Mutating a minibinder against a DUF4326 domain-containing protein

The target is a DUF4326 domain-containing protein, represented by this sequence: MPTRIQRRRTRGWRMPSGAVYVGRGSRWGNPYRVARVGGGYVVEGPGWCSSHESRVEAHQVAVDRYRVWAVHQSGFVDQARARLAGCDLACWCAPGVPCHADVLLVVANTE

The starting design, a 76-residue minibinder, is the first parent: SVKKLAERIAKEAPKYFAKLGGIGKGLFKIFLRNKYDPQFSMNFFYDLAEEARKRGDEELAEIFERYAKEYEKLLA

Modelled complex:
Amino acid sequence: MPTRIQRRRTRGWRMPSGAVYVGRGSRWGNPYRVARVGGGYVVEGPGWCSSHESRVEAHQVAVDRYRVWAVHQSGFVDQARARLAGCDLACWCAPGVPCHADVLLVVANTE
Amino acid sequence: SVKKLAERIAKEAPKYFAKLGGIGKGLFKIFLRNKYDPQFSMNFFYDLAEEARKRGDEELAEIFERYAKEYEKLLA
Repeated sequence: MPTRIQRRRTRGWRMPSGAVYVGRGSRWGNPYRVARVGGGYVVEGPGWCSSHESRVEAHQVAVDRYRVWAVHQSGFVDQARARLAGCDLACWCAPGVPCHADVLLVVANTE
Repeated sequence: SVKKLAERIAKEAPKYFAKLGGIGKGLFKIFLRNKYDPQFSMNFFYDLAEEARKRGDEELAEIFERYAKEYEKLLA
């Protein structure tokens, strides 16, 4: 089953064969970003602003917004199935952090 | 128009963001990235008004609330 992979900056790390990068700068990137502000976090993106004390909660909100936003993009489901089905998906997010790659895994690999 | 409102607020608001202390510069940068998005900006300024009220600065809260309401009118 395809999985989410953390892309890393450590020496010796390289993208596994067949994995697809879905982070910022790619066509699959989440337009909802989490910005650190003081001791808290702001989720910012198209039509959305929210504030959170928890980093994990802020990232979950960004993922939830991605889920809603993405299905309104023309051809999103068909393109995710065509291009991402069966592929491991790489982003910078650590394994315990909610990530839009989880949305892409579901969309690309289910009916 | 949203562009005229956003540019006016961008010129007026730095002094009000400065009243938020050390986080003010970061919050102003977030506004500048999104200022042409009226839904974002309305919600952003309602949140800032609430923050100002929590700090006891009702004058600042009223200013941010006014900005939020100006964006809100453009969504109608």

All structures and outcomes here are computed, not measured in an assay.

Does the binder mutation D37N improve recognition of the target? No, predicted recognition becomes far worse. In the parent, D37 sits in a loop and hydrogen bonds to the backbone of target G47, whereas the variant cannot be placed reliably on the target. Asparagine is about the same size but uncharged, which suggests that the charge matters for this bond. D37 stays.

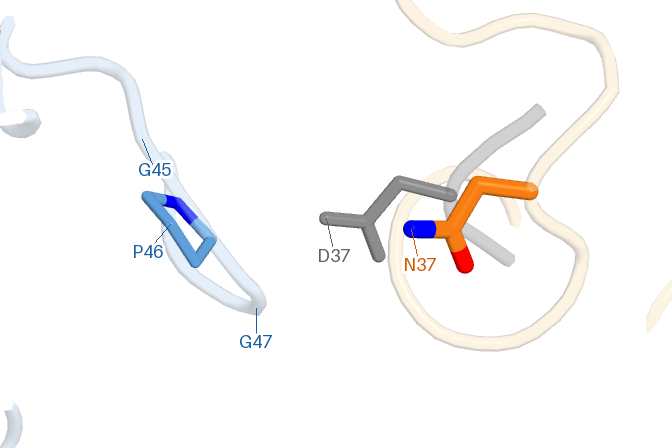
D37N near target G45, P46 and G47, with the old side chain gray, the new one orange and target residues blue. Throughout, dashed lines are the polar contacts of just the one model drawn; a bond that most other predictions lack is treated as absent in the text.

What is the net effect on binding when the parent takes the mutation N34D? A net loss is predicted. N34, on the binder's second helix, hydrogen bonds to target E44. Aspartate cannot donate that bond and would bring a negative charge up to the glutamate, which may be why the variant has no dependable binding arrangement. N34 is kept.

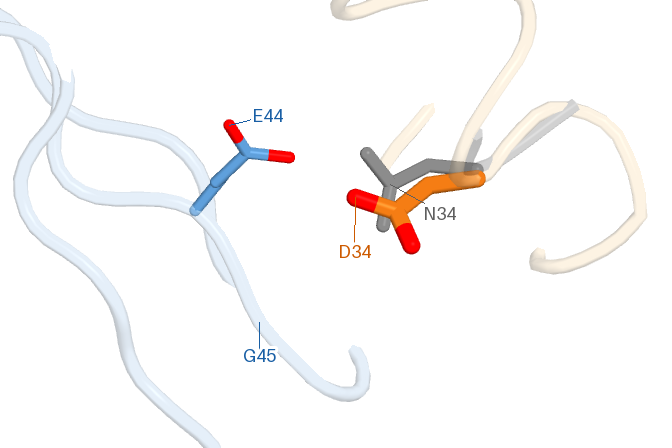
N34D, overlaid on the parent's pose, beside target E44 and G45.

Where does the Q39L variant stand relative to the parent? Ahead in predicted binding, so it becomes the new parent. Glutamine and leucine at this position on the binder's third helix both rest against target G47. Glycine leaves its backbone exposed, and a nonpolar side chain may cover that surface without the cost of stripping water from an amide.

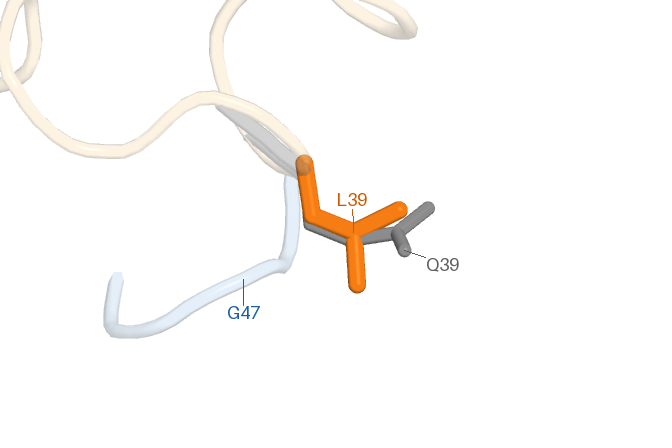
Q39L beside target G47.

Relative to the parent, is the F40W variant a tighter or a looser binder? Much looser, by prediction. F40, on the binder's third helix, lies against target E44, G47, W48 and C49. With tryptophan there, no convincing complex emerges. The larger double ring probably does not fit the space that phenylalanine fills, and the mutation is dropped.

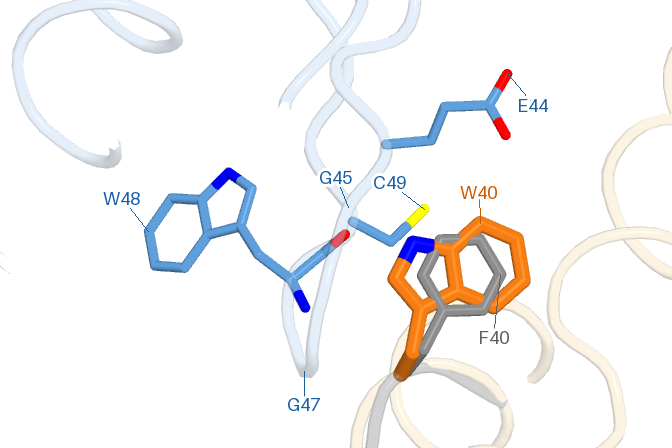
F40W, overlaid on the parent's pose, with target E44, G47, W48 and C49.

Is the F40I variant expected to keep, gain or lose binding? It is expected to lose a great deal. The parent's ring spans target E44 and G47 through C49, while the variant's position on the target is uncertain. Isoleucine is hydrophobic too, but shorter and branched near the backbone. Together with the tryptophan result, this suggests that the site selects for size and shape. F40 remains.

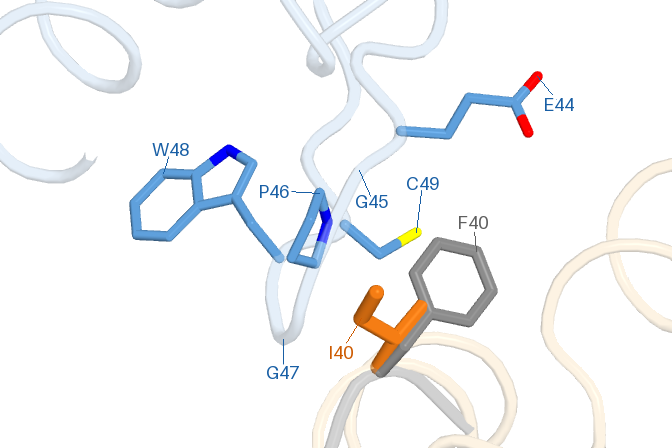
F40I, superimposed on the parent's pose, with target E44 through C49.

Which binds more tightly, the F44Y variant or the parent? The parent, by a wide predicted margin, so it is retained. Binder F44, a turn further along the third helix, leans on target C49, and the tyrosine variant finds no clear docking position. Tyrosine adds only a hydroxyl, which may crowd the site or be buried without a hydrogen bonding partner.

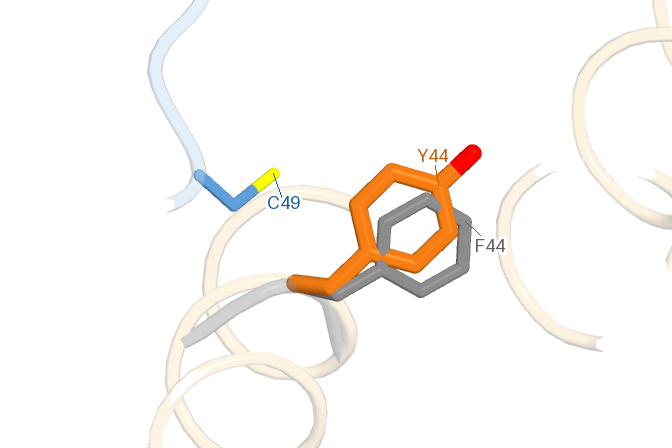
F44Y, overlaid on the parent's pose, next to target C49.

Does the binder mutation R33G confer better recognition? No, modelled recognition falls sharply, and the arginine stays. From the second helix, binder R33 forms a salt bridge with target E44 and lies against the target's own R33, despite their like charges. The glycine variant cannot be docked with confidence. Losing the salt bridge is a likely cause, though glycine may also weaken the helix.

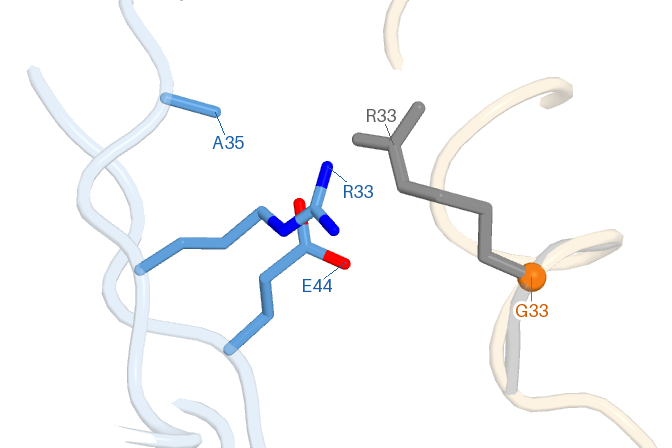
Binder R33G, set on the parent's pose, with target R33, A35 and E44.

What does the mutation D47V do to binding overall? It brings a predicted gain and joins Q39L in the parent. Binder D47, on the third helix, only grazes target C49, while valine brushes C49, S50 and S51. Such light contacts do not explain the gain well. Removing a charge from the edge of a hydrophobic patch is one possible reason.

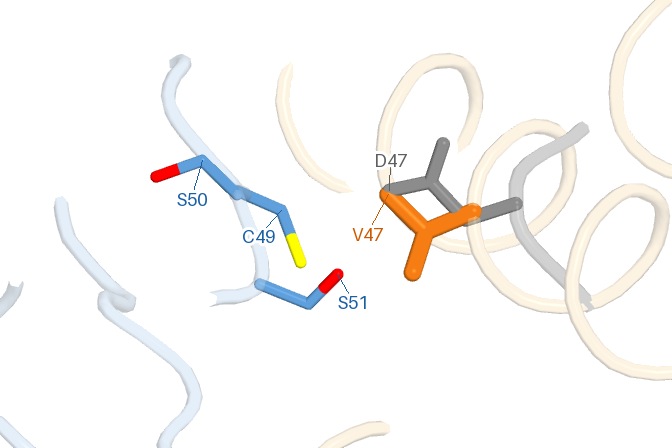
D47V alongside target C49, S50 and S51.

How does the R33M variant rank against the parent? Far behind in predicted binding, so it is set aside. Binder R33 pairs with target E44, close to target R33, and with methionine no trustworthy bound arrangement appears. Methionine is long, suits a helix and removes the like-charge pairing, so this result points to the lost salt bridge more clearly than glycine does.

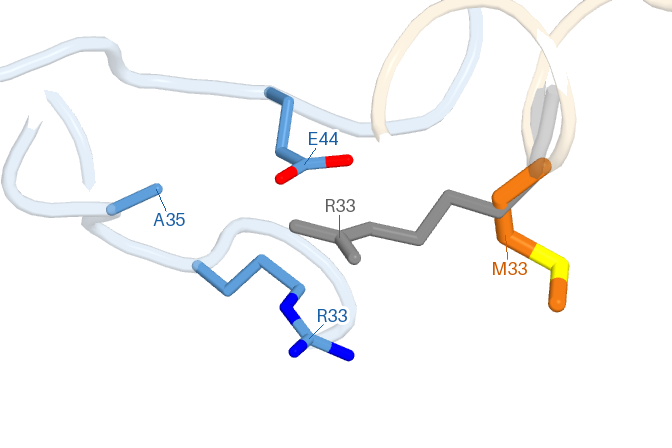
Binder R33M, overlaid on the parent's pose, near target R33, A35 and E44.

Is the L39S variant tighter or looser than the parent? It is predicted to be far looser, and L39 is kept. Like leucine, serine contacts target G47, and it adds a hydrogen bond to that residue's backbone. Binder N43 also comes to rest on target C49, and binder V47 on target S50. These added contacts do not account for the loss. Leucine's nonpolar bulk may simply be worth more here than a polar interaction.

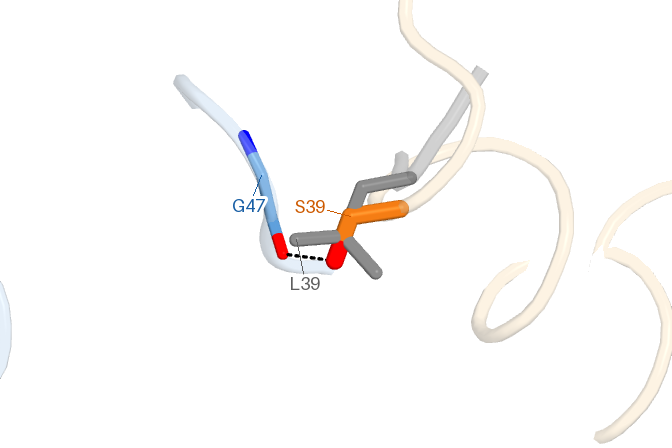
L39S next to target G47.

Should the R33Y variant be expected to keep, gain or lose binding? A heavy loss is expected, leaving the parent unchanged. Tyrosine cannot reproduce the salt bridge from binder R33 to target E44, and the variant's placement is unresolved. Small, flexible and aromatic replacements have now all fared badly, and the lack of a positive charge is their most obvious shared feature.

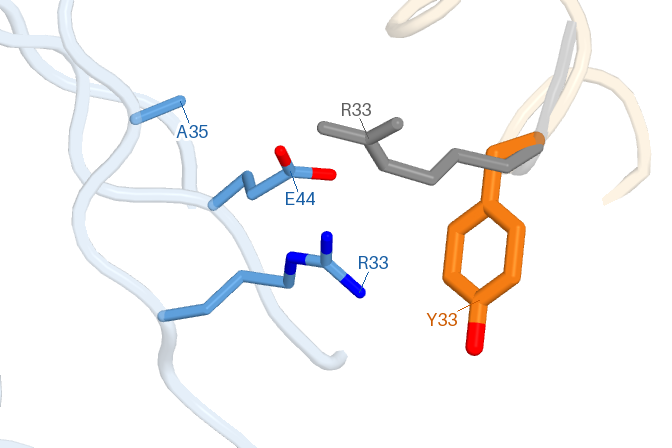
Binder R33Y, superimposed on the parent's pose, with target R33, A35 and E44.

Of the L27S variant and the parent, which holds the target more tightly? The parent is predicted to hold it far more tightly, so L27 stays. This leucine, on the binder's second helix, sits against target V37, which serine scarcely reaches. Binder I23 gains contact with target G38, but binder F40 loses contact with target G47 and W48. The hydrophobic pairing with V37 therefore seems to help seat the wider interface.

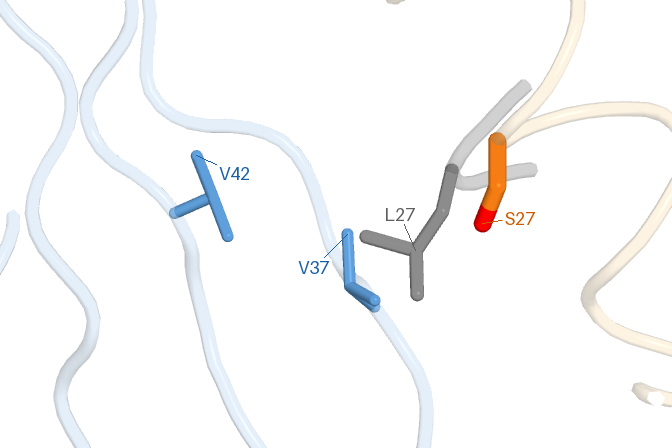
L27S with target V37 and V42.

Does F44M improve recognition of the target? Yes, predicted recognition improves greatly, and the mutation is carried forward with Q39L and D47V. Methionine meets target C49 just as phenylalanine does, so the contacts alone do not explain the gain. A slim, flexible side chain may adapt to the cysteine better than a rigid ring, an idea that also fits the poor result with tyrosine.

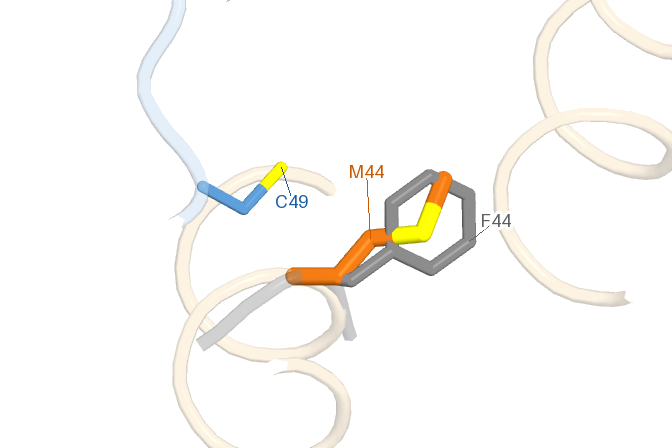
F44M beside target C49.

What is the net effect of adding D37E to the parent? A large loss in computed binding, so it is not adopted. The hydrogen bond from binder D37 to the backbone of target G47 disappears, and glutamate makes no consistent contact with the target, although binder V47 settles against target C49. The charge is unchanged, so the extra carbon probably carries the carboxylate out of position.

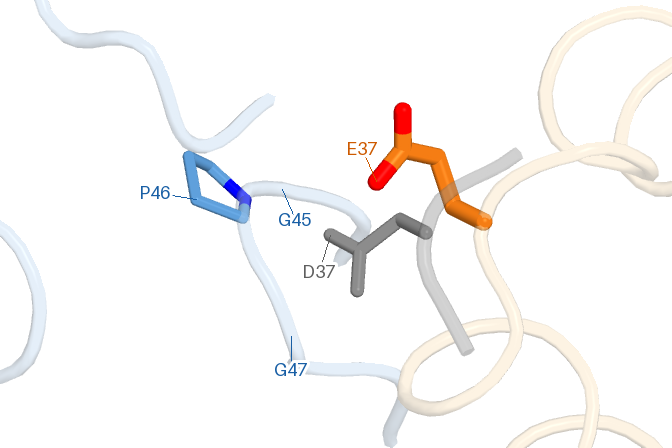
D37E near target G45, P46 and G47.

Where does F40W stand when made in the parent that now carries V47 and M44? Far behind that parent in predicted binding. Binder F40 still nestles against target E44, G47, W48 and C49, and the tryptophan variant again lacks a reliable placement. The changes further along the helix apparently make no room for a larger ring, and F40 is retained.

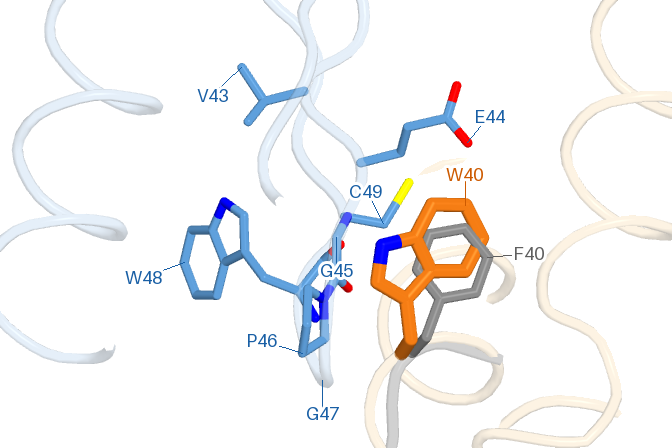
F40W, overlaid on the parent's pose, with target V43 through C49.

Is the D37Y variant a tighter or a looser binder than the parent? Far looser in the prediction, so D37 remains. The bond to target G47 is lost and the binder docks differently, with tyrosine hydrogen bonding to the backbone of target Q60 and lying against target Q60 and D64. A bulky neutral ring probably cannot stand in for aspartate at the original site, and the new contacts do not appear to compensate.

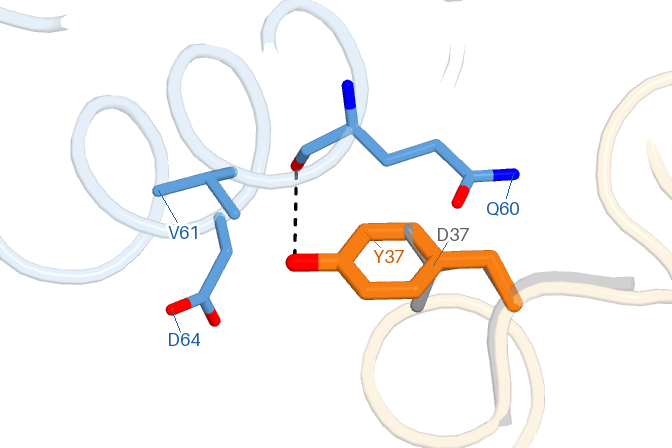
D37Y, with the parent overlaid on the variant's pose, near target Q60, V61 and D64.

The best design overall carries Q39L, D47V and F44M. It has a confidently modelled interface and is predicted to bind far better than the starting design.

Its sequence is: SVKKLAERIAKEAPKYFAKLGGIGKGLFKIFLRNKYDPLFSMNMFYVLAEEARKRGDEELAEIFERYAKEYEKLLA

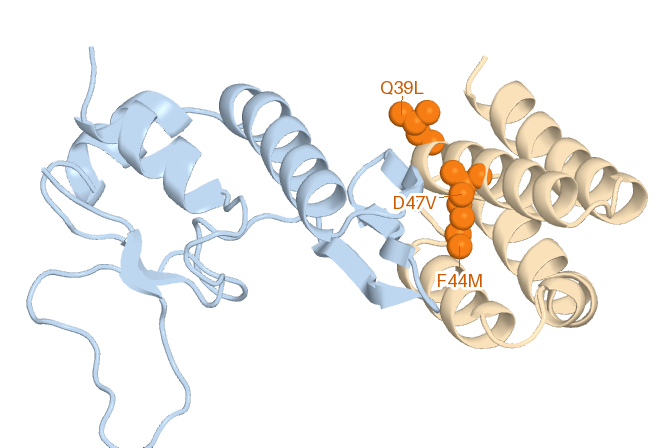
The whole final complex, with the target pale blue, the binder pale orange and the side chains that differ from the start as orange spheres.

What does this target want from a binder? The predictions favor nonpolar cover for its strands and the loop at G47. On the binder's second helix, I23 and L27 meet target V37, and I30 meets target V42 and E44, though only L27 among these is tested by mutation. On the third helix, they favor leucine at 39 over target G47, phenylalanine at 40 across target E44 and G47 through C49, and methionine at 44 against target C49. At the margin, binder position 47 does better with valine than with aspartate.

The predictions also favor precisely placed polar groups. Target E44 takes a positive charge from binder R33 and a hydrogen bond from binder N34. The backbone of target G47 pairs with the short, acidic binder D37 and, in the final model, with binder N43. The changes to avoid in the binder are a neutral residue at 33, an acid at 34, a different length or charge at 37, serine at 27 or 39, a larger ring or a branched aliphatic side chain at 40, and tyrosine at 44.